Substitutions in a minibinder against a DUF2262 domain-containing protein

The target is a DUF2262 domain-containing protein from Flavobacteriaceae.

Target sequence: MGLFDFFKKQPKFQDEVFGLLTYNVFKDNTKNFYSGDILFQGFLIGITIDAKDKGPSQLQKDFFKKLTSDYKNIKDEIILPFLQIELEDTIEESGLANFDTEFELDGISIGYISNQKTEWSVTYDSKPMRHFVTIDFDGMTPKDMMIDG

Starting binder sequence: MIIDIRDYVGKIVKINFGGEEELYLVLRSEEDGKIRFYLQNVNNPDDVVPVRYKILLKILEELR

A model of the two together, with the target as the first chain:
């Protein structure tokens, strides 16, 4: 899998935090986003960042650094309890016991960030469900879950 | 907006990159217990590019 092979005709952007990114440009420029692969928690995952043509904002870079340092706690104290509730009708009560091996971290998406809103998401490739599971956040509050793929 | 990628698997999508429109077949496979997506250029089938789920989803959302 090669980052630059995916959208060979789109501009590239070298970011100090996210590394080499592709800038995905659409007719509606409010839909533009940066994408790439990044090492996160020992896994090579996909990253998307909603931003204009000057690259990810300092707020988005600062947020990703905080997310990187806090991820284990966010997973154990927020993601797992949330999924335990949201997946109770889909998976057995103990079905998250092997979460780290059965839900492979696949991607993180970061929206525009303001002082009032920090929208982002985390996506897992779930072996037991054979689908992707995405959790949407505002800050540290999980807002929604989607099963797709 | 509907974001169900399953509706696009096996479909041909038109993607505009830098003013050039190309047709891609959206492919899904399971490899070593992992879900993989690919875009295959319809006019050049040897041109098969892996794409991560969330990136593909964002591209497809723009096409609507």
């Amino acid at each position: 899998m090669g980052l630059f092979d995916f959208f060979k005709k789109q501009p590239k952007f070298q970011d100090e935090v996210f590394g080499l990114l592709t800038y995905n440009v659409f007719k509606d420029n409010t839909k533009n986003f940066y994408s790439g692969d990044i090492l996160f928690q020992g896994f090579l995952i996909g990253i998307t960042i909603d931003a204009k043509d000057k690259g990810p904002s300092q707020l988005q870079k600062d947020f990703f650094k905080k997310l990187t340092s806090d991820y284990k706690n966010i997973k154990d104290e927020i993601i797992l309890p949330f999924l335990q509730i949201e997946l109770e009708d889909t998976i057995e009560e103990s079905g998250l016991a092997n979460f780290d091996t059965e839900f492979e971290l696949d991607g993180i998406s970061i929206g525009y960030i303001s002082n009032q809103k920090t929208e982002w998401s985390v996506t897992y490739d779930s072996k037991p469900m054979r689908h992707f599971v995405t959790i949407d956040f505002d800050g540290m509050t999980p807002k929604d879950m989607m099963i797709d793929g | 907006m509907i974001i169900d990628i399953r509706d696009y698997v096996g479909k041909i999508v038109k993607i505009n990159f830098g003013g050039e429109e190309e047709l891609y077949l959206v492919l899904r496979s399971e490899e070593d217990g992992k879900i993989r997506f690919y875009l295959q250029n319809v006019n050049n089938p040897d041109d098969v590019v892996p794409v991560r789920y969330k990136i593909l989803l964002k591209i497809l959302e723009e096409l609507r």

All structures and binding outcomes here come from computation, and none has been measured.

Trial 1. The substitution E20D shortens an acidic side chain on the binder's second strand, where glutamate forms a salt bridge with target K9. Against the target, the variant is predicted to perform on par with its parent, the starting design. Aspartate keeps the salt bridge and packs against K9, so the flexible lysine can probably reach either acid. The parent is kept.

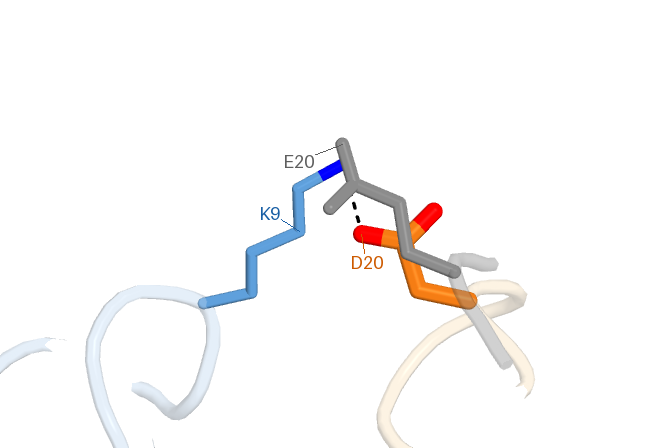
E20D beside target K9, with the old side chain in gray, the new one in orange and target residues in blue. Dashes in these pictures mark polar contacts in a single prediction; a bond that most other predictions lack is treated as absent in the text.

Trial 2. G33Q adds a polar side chain at a loop glycine that only grazes target K127. The mutant is expected to bind about as well as the parent. Glutamine also just brushes K127, apparently finding room but no useful partner. The parent stays.

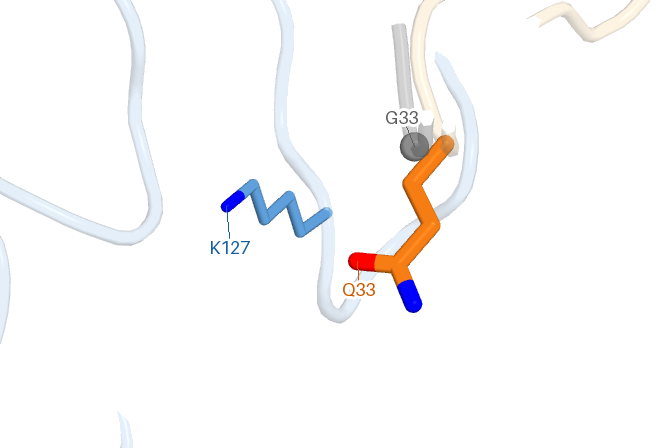
G33Q with target K127.

Trial 3. N16Y changes a first-strand asparagine that lightly touches target V25, and G33R replaces the glycine near target K127. Together they have no appreciable effect on predicted binding. Y16 packs on target K27, while R33 forms a salt bridge with target E102 and lies against K127 and R130. These additions bring no net benefit, a reminder that extra contacts need not make a better design. Neither is retained.

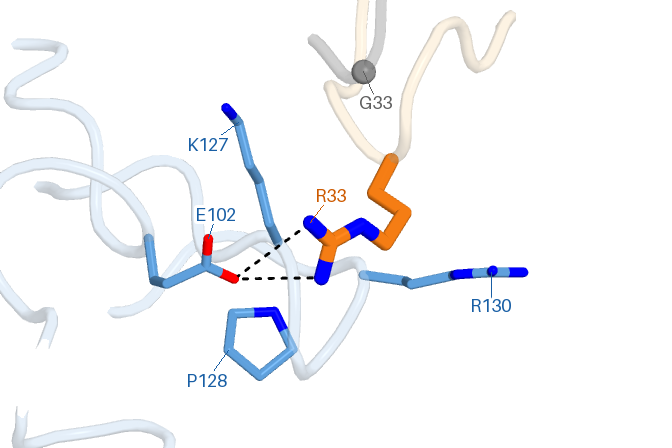
G33R among target E102, K127, P128 and R130.

Trial 4. F17L replaces a first-strand phenylalanine that packs on target F7 and Q10. Alongside it, Y24F removes the hydroxyl from a second-strand tyrosine with no steady target contact. With both, the binder is predicted to grip the target better. L17 keeps the old partners and adds target F6, N24 and F26, while F24 packs on F6 and F7. Target F6 also trades binder L39 and V49 for I15, E20 and E22. The pair probably makes a better-fitting nonpolar bed for the target's rings, though neither substitution can be credited alone. This design becomes the parent.

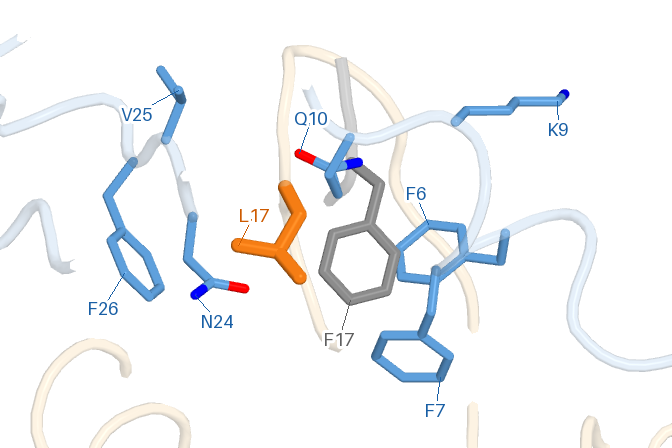
F17L with target F6, F7, K9, Q10, N24, V25 and F26.

Trial 5. K54V changes a lysine in the binder's helix that hydrogen-bonds to target S121. The variant is predicted to outperform the parent. Valine packs on G46, G107 and T123 of the target's strands, and farther along the binder's helix, I59 and E62 pick up target F33. Glycines leave the face of a sheet exposed, so a compact nonpolar group may settle there more easily than a long, charged one. K54V is carried forward in the new parent.

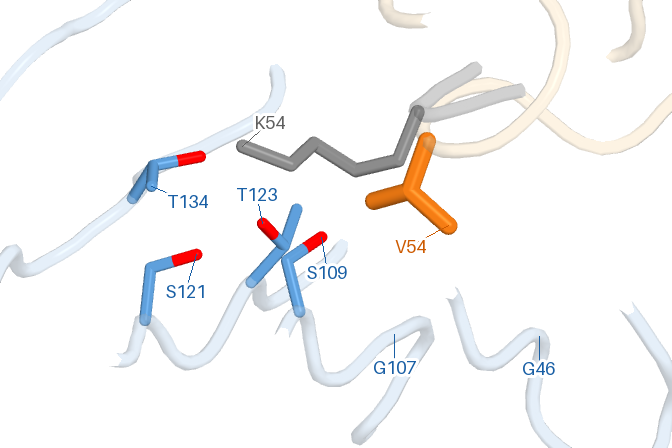
K54V with target G46, G107, S109, S121, T123 and T134.

Trial 6. V49I enlarges a fourth-strand valine that grazes target D5. Y53F alters a helix tyrosine that packs on target T123, F132 and D148 and hydrogen-bonds to D148. The double mutant should bind much as the parent does, according to the prediction. I49 reaches target F7, and F53 loses the hydrogen bond but keeps the packing and adds G149. The hydroxyl therefore looks dispensable, unless the added packing masks its loss. The parent is unchanged.

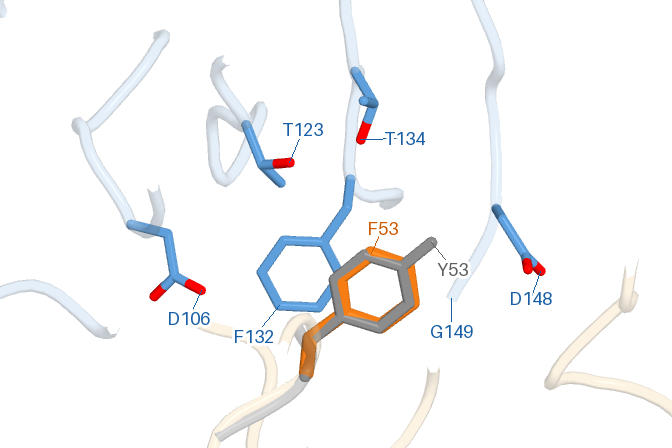
Y53F with target D106, T123, F132, T134, D148 and G149.

Trial 7. L17E puts an acid in place of the leucine that packs on target F6, F7, N24 and F26 and makes a backbone hydrogen bond to Q10. The substitution weakens predicted binding. Glutamate gives up those contacts and packs only on target K9, and the backbone hydrogen bond between binder G18 and target V25 disappears. Binder E22 gains a salt bridge to K9, but this evidently does not compensate. A charged group probably fits poorly among the phenylalanines, and the parent keeps L17.

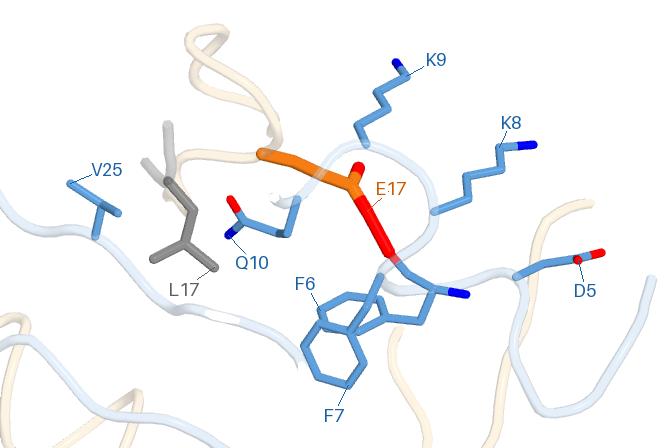
L17E with target D5, F6, F7, K8, K9, Q10 and V25.

Trial 8. I5S replaces a loop isoleucine that packs on target D148 and hydrogen-bonds to it through the backbone. With I5S, the modelled grip on the target is about the same. Serine hardly touches D148, but binder Y8 now packs on it and supplies a hydrogen bond, which may offset the loss. Binder R52 also loses its salt bridge to target D106 without an evident net cost. The parent stands.

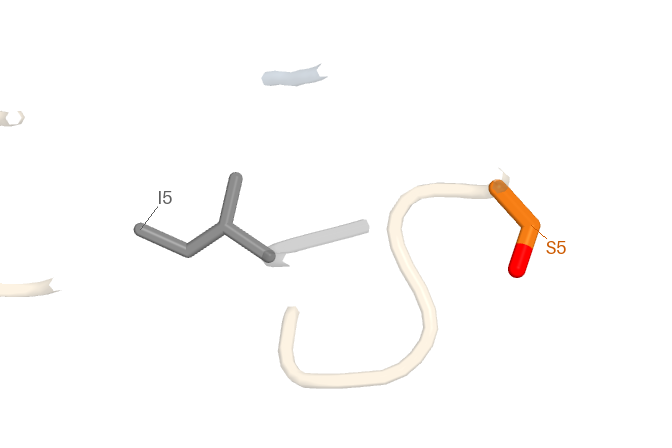
I5S, with the old binder laid onto the new pose and no target residue near enough to draw.

Trial 9. I5V trims the same isoleucine beside target D148, and R6G removes the neighboring arginine side chain, which packs on target H131 and G149. Against the target, this variant is computed to perform on par with the parent. V5 keeps the backbone hydrogen bond to D148 without the packing, and G6 only skims G149. These loop side chains appear to contribute little, although small packing gains elsewhere could hide a cost. Neither substitution is kept.

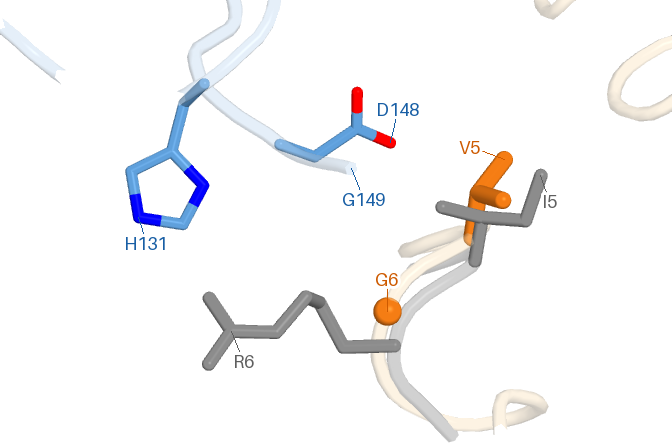
R6G and I5V with target H131, D148 and G149.

Trial 10. I15V shortens a first-strand isoleucine that packs on target F6 and F7. I35R replaces a third-strand isoleucine that packs on target D125, H131 and F132 and makes a backbone hydrogen bond to D125. The mutant is expected to bind less tightly than the parent. V15 loses F7. R35 forms a salt bridge with D125, hydrogen-bonds to the backbone of target R130 and packs on R130, F132 and G149, but loses H131 and the original backbone bond. Poorer nonpolar fit at either position could be responsible, and the parent is retained.

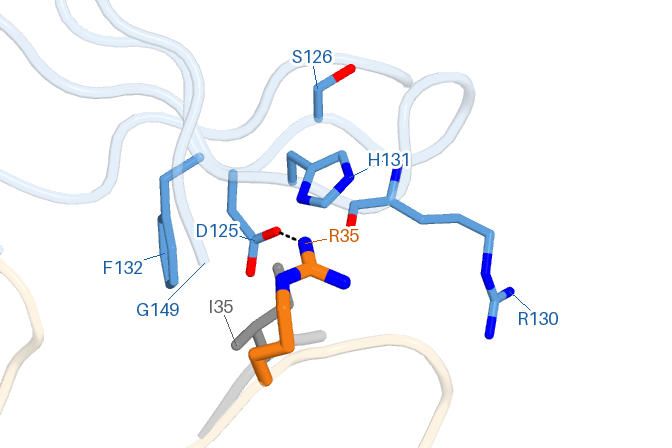
I35R with target D125, S126, R130, H131, F132 and G149.

Trial 11. G33A adds a methyl group to the loop glycine, which in this parent brushes target D125 and K127. It weakens computed binding. Alanine makes no steady target contact, binder E30 loses its salt bridge to target R130, and binder I35 loses both its backbone bond to D125 and its packing on H131. The loop may have shifted. However, glutamine and arginine were tolerated here in an earlier parent, so the contacts do not explain why alanine in particular should hurt. G33 stays.

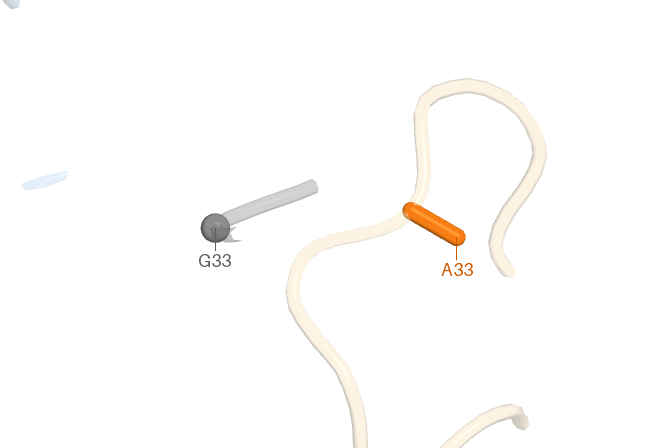
G33A, with the old binder superimposed on the new pose and no target residue close enough to show.

Trial 12. R6K exchanges one basic residue for another at the loop position that packs on target H131 and G149. With R6K, the binder is predicted to hold the target about equally well. Lysine gives up that packing and makes a backbone hydrogen bond to target D148. As in trial 9, the arginine side chain seems replaceable. The parent remains.

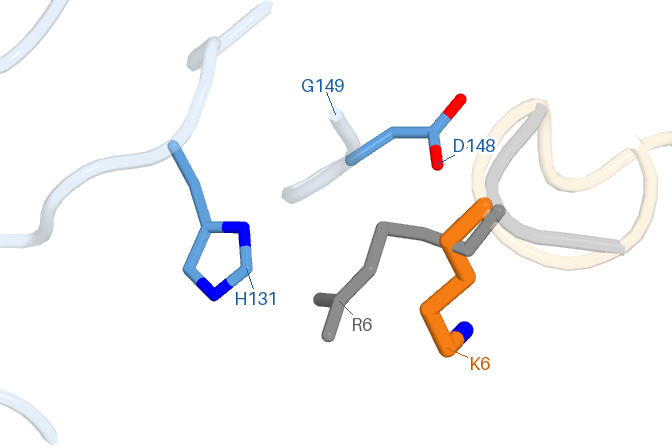
R6K with target H131, D148 and G149.

Trial 13. L17Y places a large aromatic residue where leucine packs on target F6, F7, N24 and F26. The variant is predicted to perform worse than the parent. Tyrosine touches all of these, packs on Q10 and hydrogen-bonds to N24, but the backbone bond to Q10 is gone. Binder I15 also loses target F6, and binder V54 loses T123. The bulkier side chain may nudge the binder out of its best fit, even though its own contacts look good. L17 is kept.

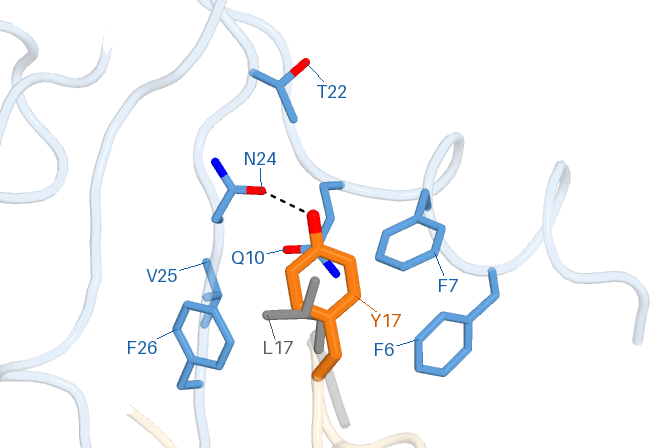
L17Y with target F6, F7, Q10, T22, N24, V25 and F26.

Trial 14. E30N removes the charge from a second-strand glutamate that forms a salt bridge with target R130. The mutant is expected to bind as the parent does. Asparagine has no steady target contact, and binder I35 loses its backbone bond to target D125. Neither interaction seems essential, and their loss alone is unlikely to explain trial 11. The parent carries on.

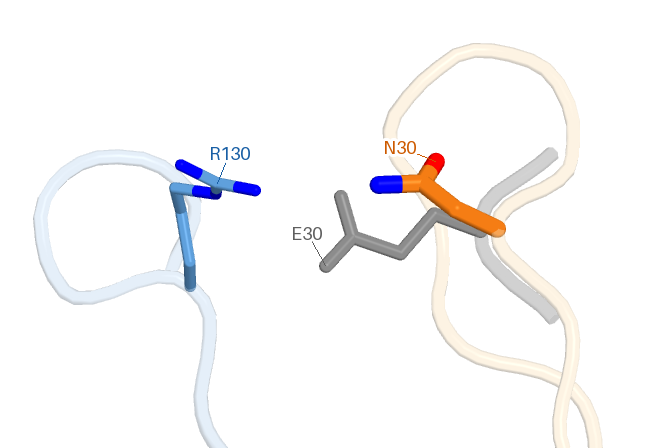
E30N with target R130.

Trial 15. I35Y replaces the isoleucine lying against target D125, H131 and F132. K58S shortens a helix lysine that packs on target F33 and forms a salt bridge with D50. Together they greatly weaken predicted binding. Y35 loses all the isoleucine's contacts and packs only on target G149, while S58 still touches F33 but no longer pairs with D50. Tyrosine may be too bulky for its site, and serine cannot supply lysine's charge, but their shares of the loss cannot be separated. Both are dropped.

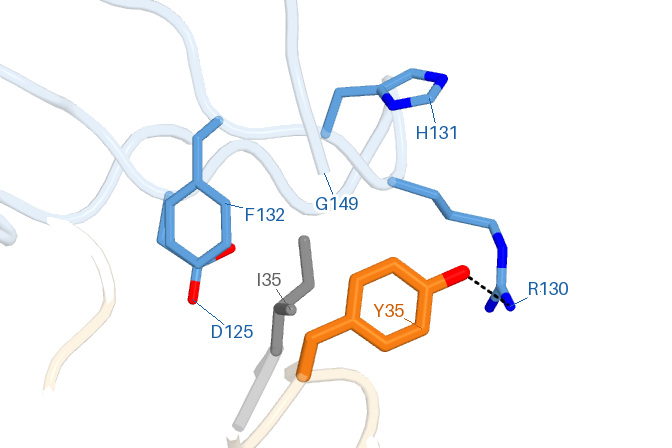
I35Y with target D125, R130, H131, F132 and G149.

Trial 16. R28K changes a second-strand arginine that hydrogen-bonds to the backbone of target G149. With R28K, the predicted grip is about the same. Lysine makes the same bond, suggesting that either long, basic donor serves at this end of the target chain. The parent is kept.

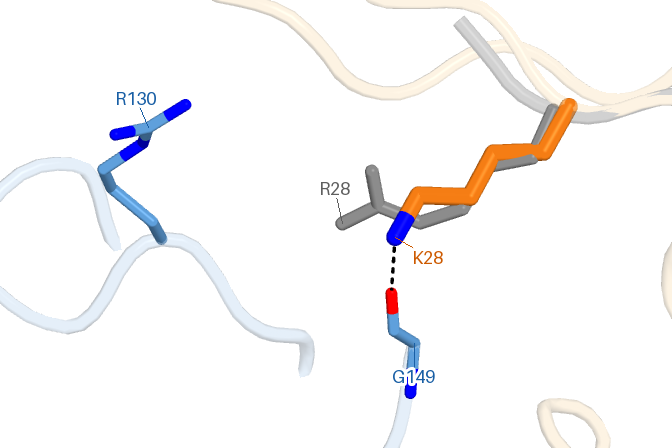
R28K with target R130 and G149.

Trial 17. R6K and L17Y are combined, replacing the arginine on target H131 and G149 and the leucine among target F6, F7, N24 and F26. Against the target, the variant is computed to fare worse than the parent. K6 scarcely touches target D148, and Y17 repeats its contacts from trial 13. Since R6K alone was neutral and L17Y alone was unfavorable, tyrosine is the likely cause. Neither is carried forward.

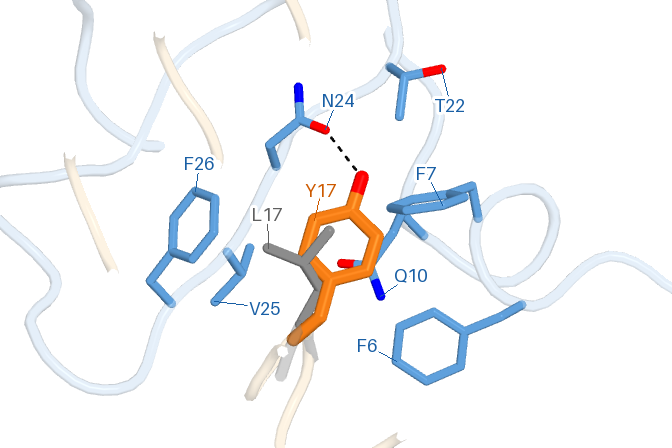
L17Y in the double mutant, with target F6, F7, Q10, T22, N24, V25 and F26.

Trial 18. Y53L replaces the helix tyrosine that packs on target T123, F132 and D148 and hydrogen-bonds to D148. The mutant is predicted to bind more weakly than the parent. Leucine reaches only F132, and binder R6 and I35 also lose contacts nearby. Phenylalanine was tolerated here alongside V49I, so the broad ring probably matters more than the hydroxyl. Y53 stays.

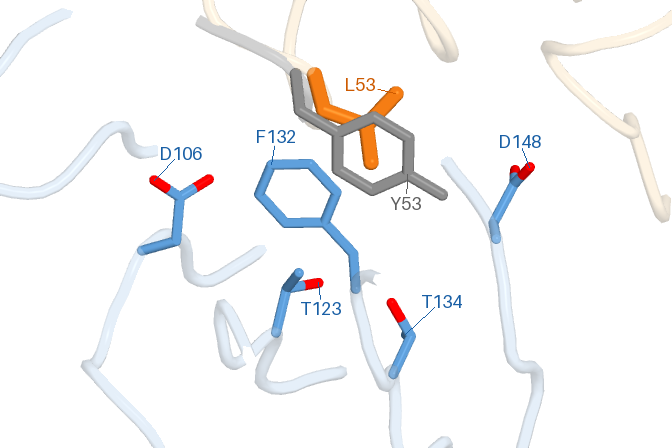
Y53L with target D106, T123, F132, T134 and D148.

Trial 19. D4Y replaces a loop aspartate that sits close to another negative charge, target D148. The substitution improves predicted binding. Tyrosine packs on target M146 and D148, while binder R6 trades its packing on G149 for hydrogen bonds with the backbone of target I147 and with D148. Relief of charge repulsion and the new ring packing probably both contribute. D4Y is carried forward.

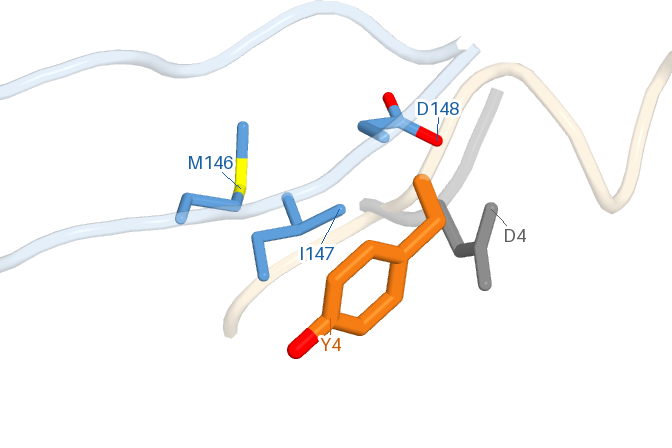
D4Y with target M146, I147 and D148.

The best design overall carries D4Y, F17L, Y24F and K54V. It is predicted to bind far better than the starting design, and its interface is modelled with confidence.

Final binder sequence: MIIYIRDYVGKIVKINLGGEEELFLVLRSEEDGKIRFYLQNVNNPDDVVPVRYVILLKILEELR

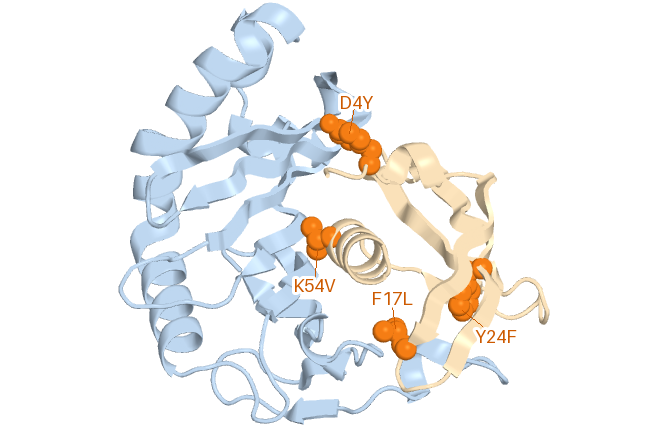
The final complex, with the target in pale blue, the binder in pale orange and side chains that differ from the start as orange spheres.

The predictions favor well-fitted nonpolar packing against this target. Its F6, F7 and F26 suit leucine at binder position 17, together with phenylalanine at 24, while a charge or a bulky tyrosine at 17 is best avoided. The target's strands favor compact valine over lysine at binder position 54, against G46 and G107, and an aromatic ring over leucine at 53, against T123, F132 and D148. At binder position 4, beside target M146 and D148, tyrosine is preferred to an acid.

The predictions also support keeping binder I15 on target F6, I35 against H131 and F132, and K58 paired with D50, although these were changed only in pairs. Binder R52 reaches target D37 and D106 but was never substituted, so its importance is untested. Binder positions 5, 6 and 30 are forgiving, 20 accepts either acid, and 28 accepts arginine or lysine. Alanine at 33 is disfavored for unclear reasons. Above all, the predictions favor preserving the nonpolar fit over trading it for another salt bridge or hydrogen bond.